# Reshaping a minibinder against a HAD family phosphatase

A helical methionine stood at the center of the binding site on the target, a HAD family phosphatase from an Erysipelotrichia bacterium. The starting design, a 67-residue minibinder, surrounded it with side chains from its second and third helices.

Target sequence: MEIKGVIFDMDGTLTDSECYARDLTLSIFTEKGYPINEQFYNGLIGTNRDTAIKILYEKTKDDKVSAELLDIFAAKMIEAFHNKKIGFKKGAVEIIDYLRFHDIPTVLATSANMMKVISSFNSNNMEVPFSHIVTGDMVKKGKPDPEIFLKAAKLIDIDINNCLVIEDSYHGIEASLASGAITIMVPDLLPPLEEHLQQGVLLKKDLFEALDFIKQNVNL

Starting binder: MNKKERKKKEKKLKKKLAKKLKKLKKELEKRGDKDDAAYVEIFIKNVDKYSVSQLRYIVRVLREYLS

In silico complex, binder last:
Amino acid sequence: MEIKGVIFDMDGTLTDSECYARDLTLSIFTEKGYPINEQFYNGLIGTNRDTAIKILYEKTKDDKVSAELLDIFAAKMIEAFHNKKIGFKKGAVEIIDYLRFHDIPTVLATSANMMKVISSFNSNNMEVPFSHIVTGDMVKKGKPDPEIFLKAAKLIDIDINNCLVIEDSYHGIEASLASGAITIMVPDLLPPLEEHLQQGVLLKKDLFEALDFIKQNVNL
Amino acid sequence: MNKKERKKKEKKLKKKLAKKLKKLKKELEKRGDKDDAAYVEIFIKNVDKYSVSQLRYIVRVLREYLS
Repeated sequence: MEIKGVIFDMDGTLTDSECYARDLTLSIFTEKGYPINEQFYNGLIGTNRDTAIKILYEKTKDDKVSAELLDIFAAKMIEAFHNKKIGFKKGAVEIIDYLRFHDIPTVLATSANMMKVISSFNSNNMEVPFSHIVTGDMVKKGKPDPEIFLKAAKLIDIDINNCLVIEDSYHGIEASLASGAITIMVPDLLPPLEEHLQQGVLLKKDLFEALDFIKQNVNL
Repeated sequence: MNKKERKKKEKKLKKKLAKKLKKLKKELEKRGDKDDAAYVEIFIKNVDKYSVSQLRYIVRVLREYLS
């Protein structure tokens, strides 16, 4: 197995944004009269806006109210990034530094928009350190469709089978498996699924362990 | 250049960069990129809290993204 390029998800993989987002969502929904639990919230992880509105309909019974709650959430998340409340996941700096030092091509492949990417790294006093960025609006089909990872591999001119995707979400893992990339899961809020492990997903505790795997499988 | 002169020059540069961000925010709004525009508004409102190099970076990335 030879790794020639690394493709990163952002939220829950490089940034500790999903824990903050969960607590904020539960707080907003309770305040507005639509209390939800963590299990319900877990169903929202990795979804786009349209999918989230459909899921939230179960609680709000009104897509307009669902959209309004998401807008309140978005505004408060922007404020959180500005106030530097959202840090990096354990090992994020170390894995980025290693790849940059050894000139290993990298791509950020995220469902987020561009300013959320910039704000997430600015929250950690860092310019975005990747060769390329693929945002959610740059693809026609979001995760679990493999498009975003295939586009990422094309941008660095590396066969997808020699790309390592690092992800924390079920939709992202499914997109990576469908792309043919080497897939590492670093769990965040969601536990690993046996069906994903049986399909060849590599489970790593954190980005330090993902980095150890990279070191063993790159040809410098 | 003393501390006062450096700070005055820096503040002047930040005002110029804020004007560039306002133009880019309008372009984002024309494209219907409301979420990106909301993030940019926060940088504009808090321009003095960011370094000149951070603001230059944001302007450069936004220009490339919009081109």

That methionine was Met115. Binder helix 2 ran past it toward the target's Ile78, Phe81 and His82, while helix 3 faced Met114, Ile118, Asn122 and Glu127. All substitutions were in the binder, and any residue numbered above 67 belongs to the target. Each structure and effect below came from a computed model of the interface, not from measurement.

## 1. Tyr50Phe

Tyr50Phe sharply reduced predicted binding relative to the starting design, the first parent. From a binder loop, Tyr50 had rested against target His82 and hydrogen-bonded to it. Phenylalanine kept the ring but lacked the hydroxyl, suggesting that this polar group mattered in the starting design. The mutant could not be placed reliably on the target and was dropped.

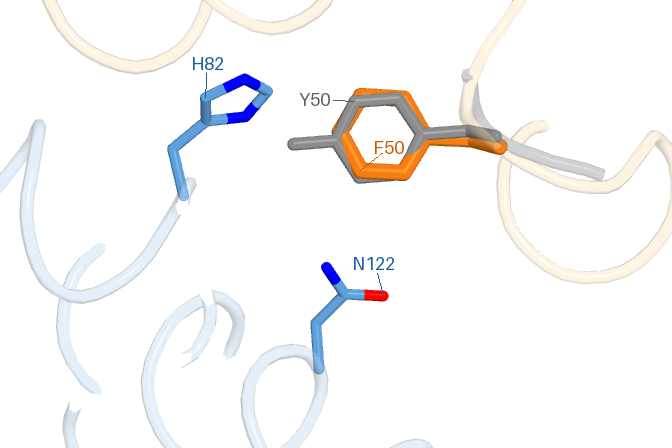
Tyr50Phe is overlaid on the parent's pose near target His82 and Asn122, with the old side chain gray, the new one orange and target residues blue. Only one of the repeated predictions is pictured each time, with dashes for its possible hydrogen bonds; the text counts only contacts that most of the models share.

## 2. Asp35Glu + Gln54Ala

Computed binding went down with Asp35Glu + Gln54Ala. In the parent, Asp35 on helix 2 only grazed target Asn113, while Gln54 on helix 3 hydrogen-bonded to Asn122. An alanine side chain cannot make that bond, a plausible cost, but the mutant's pose was uncertain and either substitution could have been responsible. Neither was kept.

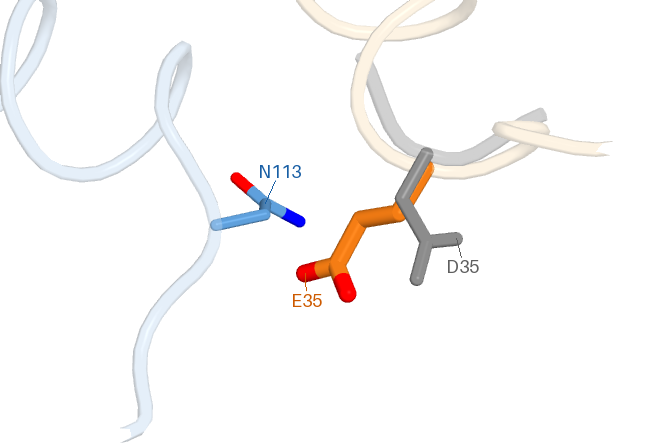
Asp35Glu is shown beside target Asn113.

## 3. Tyr39Trp + Ser53Gln

Tyr39Trp + Ser53Gln was computed to be favorable and became the parent. Tyr39 on helix 2 had lain among target Ile78, Phe81, Met115, Lys116 and Ser119. Tryptophan retained all but Ser119, and its broader ring may have covered this largely nonpolar patch better. On helix 3, Ser53 had brushed Glu127, whereas Gln53 found no consistent partner.

Elsewhere, binder Asp35 settled against Asn113 with a backbone hydrogen bond, and binder Asp33 approached the similarly charged Asp137. Target His82 lost its packing with Ile42 and Asn46 and its hydrogen bond with Tyr50, so that bond was evidently dispensable here. The net gain could not be assigned to either substitution alone.

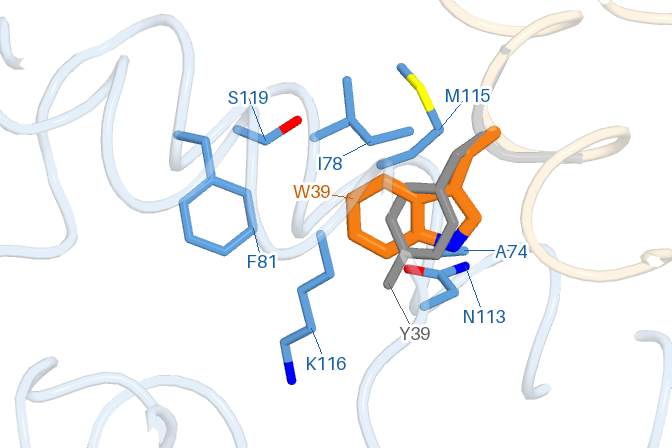
Tyr39Trp is shown among target Ile78, Phe81, Met115, Lys116 and Ser119, with the old binder overlaid on the new pose.

## 4. Phe43Trp + Val61Leu

With Phe43Trp + Val61Leu, computed binding fell steeply, and the parent was retained. Phe43 on helix 2 had touched target Ile78 and Met115, and Val61 on helix 3 had touched Ile118. Both replacements added hydrophobic bulk where the surfaces already met. Crowding was a reasonable guess, although no dependable pose emerged to show it.

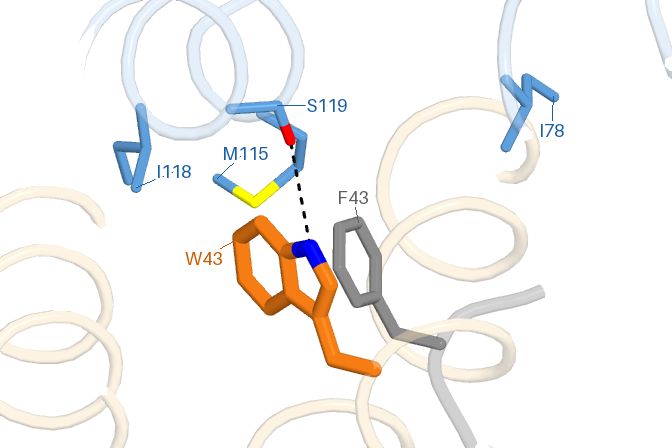
Phe43Trp is shown with target Ile78, Met115, Ile118 and Ser119.

## 5. Arg60Met + Leu62Met

Predicted binding was reduced by Arg60Met + Leu62Met, both on helix 3. Arg60 had formed a salt bridge with target Glu127, and the neutral methionine made no lasting contact in its place. Met62 reached further than leucine had, adding Met114 and Ile118 to Met115.

Binder Trp39 gained Ser119 and Tyr50 recovered its bond to His82, but Asp35 lost its backbone bond to Asn113, Asp36 left Met114, and Phe43 left Ile78. The added contacts apparently did not repay the losses, and the pair was discarded.

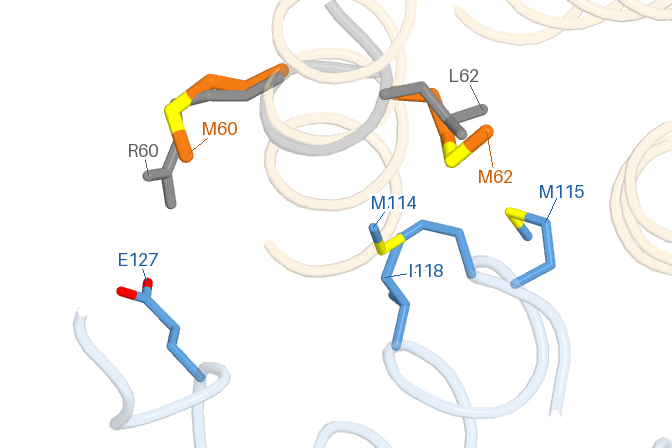
Arg60Met + Leu62Met is shown facing target Met114, Met115, Ile118 and Glu127.

## 6. Asp35Thr + Lys49His

Asp35Thr + Lys49His was computed to be strongly unfavorable and was not carried forward. The positions lay at opposite ends of helix 2. Binder Asp35 had leaned on the target's Arg49 and Asn113, with a backbone hydrogen bond to the latter, and the backbone of binder Lys49 had bonded to His82. Backbone bonds can survive a change of side chain, and the mutant had no trustworthy pose, so the contacts left the loss unexplained.

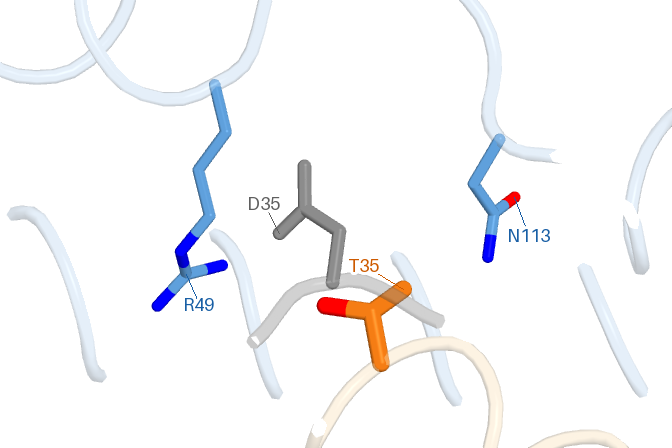
Asp35Thr is shown next to target Arg49 and Asn113.

## 7. Tyr57Trp + Leu62Ile

A large drop in computed binding followed Tyr57Trp + Leu62Ile, leaving the parent in place. On helix 3, Tyr57 had lain against target Ile118 and Glu127 and hydrogen-bonded to the backbone of Val128, while Leu62 met Met115. Tryptophan enlarged the ring and removed the hydroxyl, and isoleucine moved a branch closer to the backbone. Either might have spoiled the fit, but the modelled complex was too uncertain to tell.

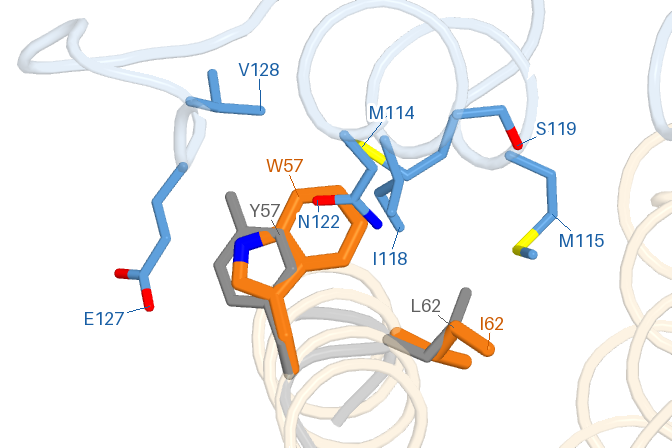
Tyr57Trp + Leu62Ile is overlaid on the parent's pose near target Met115, Ile118, Glu127 and Val128.

## 8. Phe43Tyr

Phe43Tyr improved predicted binding, and this mutant became the parent. The helix 2 ring stayed against target Ile78 and Met115, and its new hydroxyl hydrogen-bonded to Ser119. Binder Asp35 also gained a salt bridge with target Arg49.

Here a single substitution earned the credit. Tyrosine probably suited the site because it preserved the ring's shape while reaching a polar neighbor, which the bulkier tryptophan of mutant 4 could not have done in the same way.

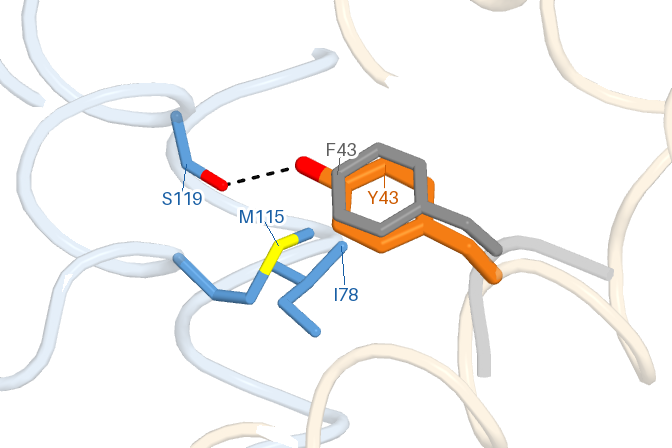
Phe43Tyr is shown with target Ile78, Met115 and Ser119.

## 9. Gln54Ala + Val61Leu

Gln54Ala + Val61Leu greatly reduced predicted binding and was set aside. In this parent, Gln54 only skimmed target His82 and Asn122, while Val61 sat against Ile118. The mutant gave no reliable pose. Both helix 3 substitutions had appeared in earlier unfavorable pairs, and the larger losses accompanied leucine. That hinted at limited room beside Ile118 without isolating the cause.

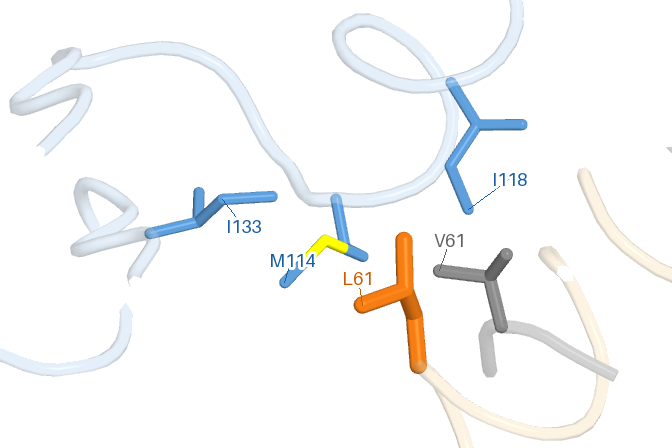
Val61Leu is shown near target Met114, Ile118 and Ile133.

## 10. Asp35Gln + Lys49Leu

Computed binding went far down for Asp35Gln + Lys49Leu, so the parent stood. Neutral glutamine could not preserve the salt bridge from binder Asp35 to target Arg49. Leucine put a nonpolar side chain at binder position 49, whose backbone had bonded to His82. Losing charge at either end of helix 2 may have hurt, though the mutant's placement was too doubtful to confirm this.

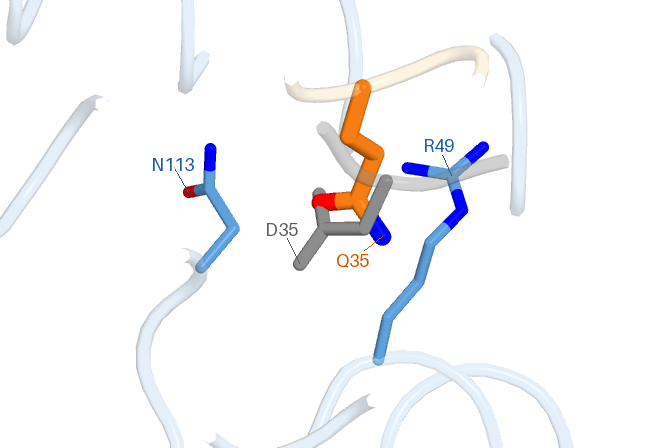
Asp35Gln is shown beside target Arg49 and Asn113.

## 11. Tyr57Asn

Predicted binding was essentially unchanged by Tyr57Asn. The tyrosine had contacted target Ile118, Asn122 and Glu127 and bonded to the Val128 backbone. Asparagine exchanged all this for a hydrogen bond to Asn122. Nearby on helix 3, Gln54 gained a backbone bond to Asn122 and Ile58 moved against Ile118, which may have compensated for the missing ring. The parent kept its tyrosine.

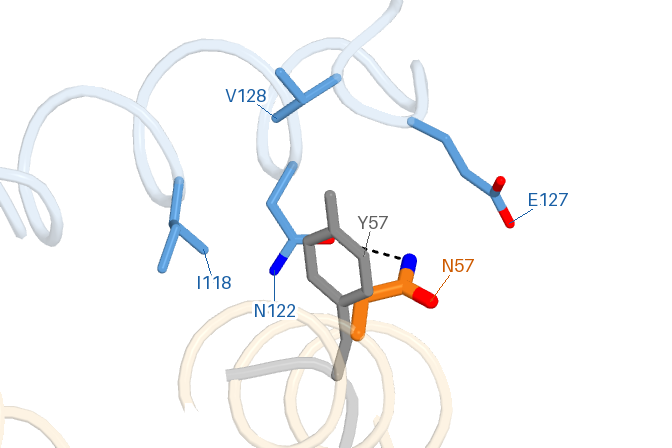
Tyr57Asn is shown among target Ile118, Asn122, Glu127 and Val128.

## 12. Asp36Glu + Lys49Glu

Asp36Glu + Lys49Glu was computed to be strongly favorable, making it the new parent. Asp36 had nestled against target Asn113, Met114 and Met115, hydrogen-bonding to Asn113 and to the methionines' backbone. The longer Glu36 kept only the packing with Asn113 and remained near the negative Asp137. At the other end of helix 2, binder Glu49 lay against His82 and hydrogen-bonded to it, where lysine had offered only a backbone bond.

The pose shifted as well. Binder Trp39 reached Ser119, Ile42 returned to His82, and Tyr43 gained a hydrogen bond to Asn122. Binder Asp33 moved away from Asp137, presumably easing repulsion, while Asp35 gave up target Arg49. The benefit may have come from this overall reseating, and neither glutamate was tested alone.

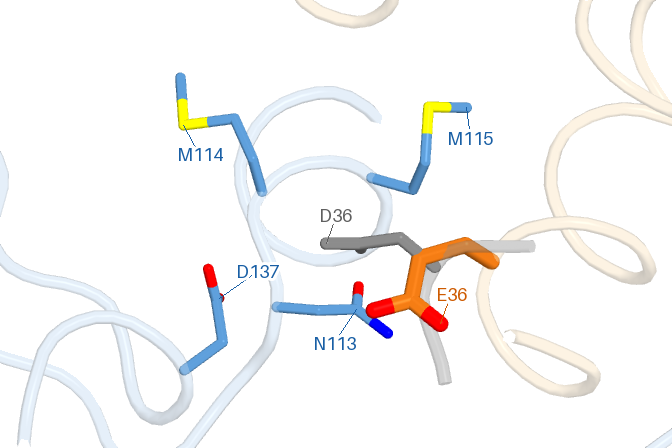
Asp36Glu is shown with target Asn113, Met114, Met115 and Asp137.

## 13. Ile58Val

Ile58Val sent computed binding sharply down and was not kept. Ile58 on helix 3 had spanned target Met115 and Ile118, but valine, one carbon smaller, reached only Met115. Since both side chains are hydrophobic and beta-branched, the loss most likely reflected shorter reach and looser packing at the center of the interface.

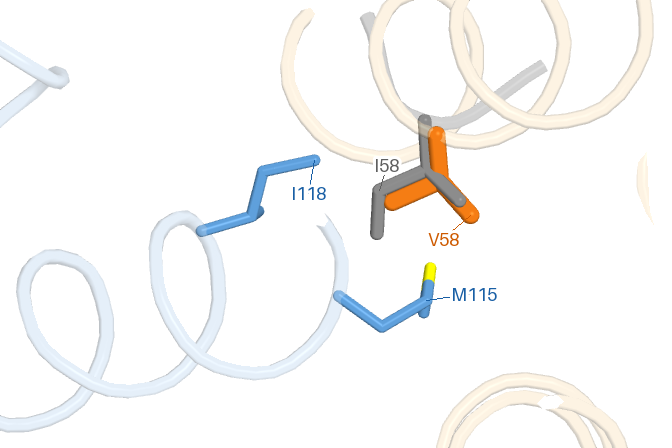
Ile58Val is shown facing target Met115 and Ile118.

## 14. Asn46Asp + Gln54Lys

Predicted binding was much reduced with Asn46Asp + Gln54Lys, and the parent remained. On helix 2, Asp46 preserved asparagine's packing and hydrogen bond with target His82. On helix 3, Lys54 still bonded to Asn122 and added a salt bridge to Glu127, but no longer lay against Asn122.

Binder Glu36 gained a bond to Asn113 and Tyr65 met Asp137. However, the hydrogen bonds from binder Glu49 to His82 and from Gln53 to Glu127 disappeared, as did Tyr57's contact with Val128. The new charges may have displaced interactions worth more than those they created.

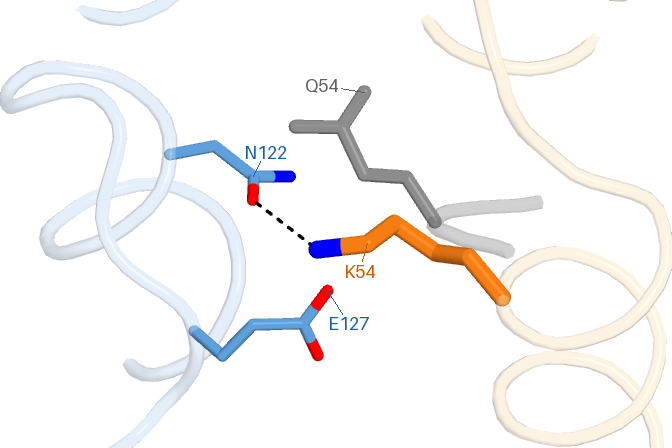
Gln54Lys is shown with target Asn122 and Glu127.

## 15. Asn2Ser + Ile58Val

Asn2Ser + Ile58Val was computed to be unfavorable and was dropped. Position 2, in the binder's N-terminal loop, had no stable target contact with either side chain. Val58 again held Met115 and lost Ile118, while binder Glu36 picked up Met115. The penalty was milder than for Ile58Val alone, a difference the contacts did not clearly explain.

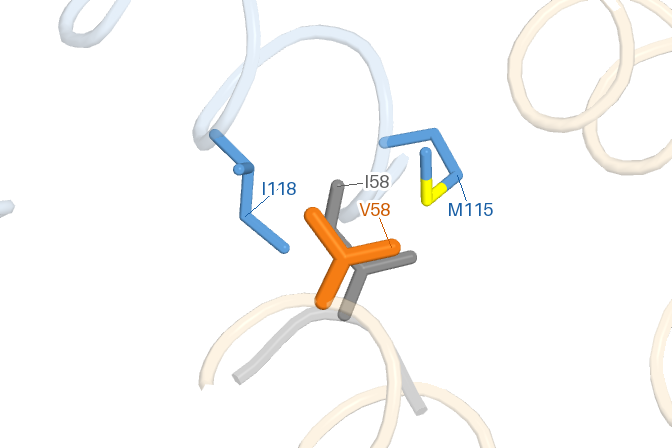
Ile58Val is shown next to target Met115 and Ile118.

## 16. Ile42His

Computed binding went down steeply with Ile42His, which was not retained. Ile42 on helix 2 had bridged target Ile78 and His82. Histidine touched only Ile78, and a new contact between binder Glu36 and Met115 did not make up the difference. A flat, polar ring probably filled this space less well than a branched aliphatic chain.

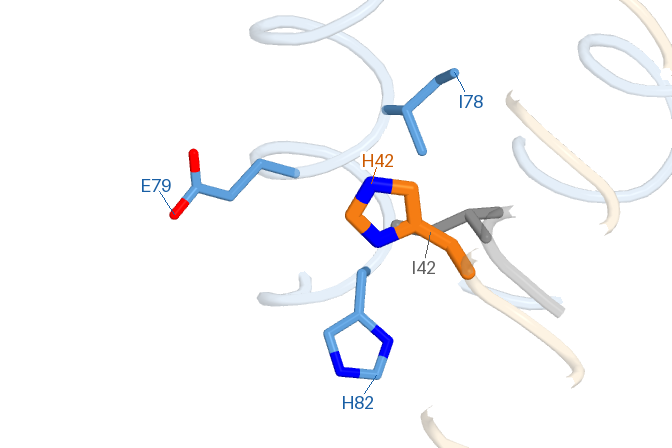
Ile42His is shown near target Ile78, Glu79 and His82.

## The final design

The best design was mutant 12, which carried Asp36Glu + Tyr39Trp + Phe43Tyr + Lys49Glu + Ser53Gln. Its predicted binding was greatly improved over the start, and its interface was modelled with confidence.

Final binder: MNKKERKKKEKKLKKKLAKKLKKLKKELEKRGDKDEAAWVEIYIKNVDEYSVQQLRYIVRVLREYLS

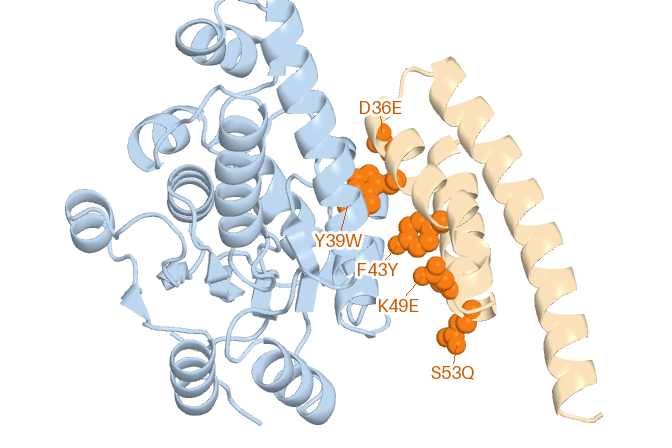
The whole final complex is shown with the target pale blue, the binder pale orange and the side chains that differ from the start as orange spheres.

## What this target wants from a binder

The predictions favored a closely fitted hydrophobic center over target Met115 and Ile118, supplied by binder Val40, Ile58, Val61 and Leu62. Position 58 needed isoleucine's reach, while position 57 accepted either tyrosine or asparagine. Toward target Ile78, they favored an aliphatic Ile42 and a Tyr43 whose hydroxyl reached Ser119 and Asn122. The best design also laid a large aromatic, Trp39, across Ile78, Phe81 and Met115.

Around this center, the favored arrangement was polar. Binder Asn46, Glu49 and Tyr50 hydrogen-bonded to target His82, Gln54 to Asn122, and Gln53 to Glu127, with Glu36 resting on Asn113.

The clearest changes to avoid, each computed to be unfavorable alone, were shortening Ile58, putting histidine at 42 and removing the Tyr50 hydroxyl. Paired substitutions argued more tentatively against tryptophan at 43, leucine at 61, alanine at 54, and new charges that disturb the hydrogen bonds at the rim.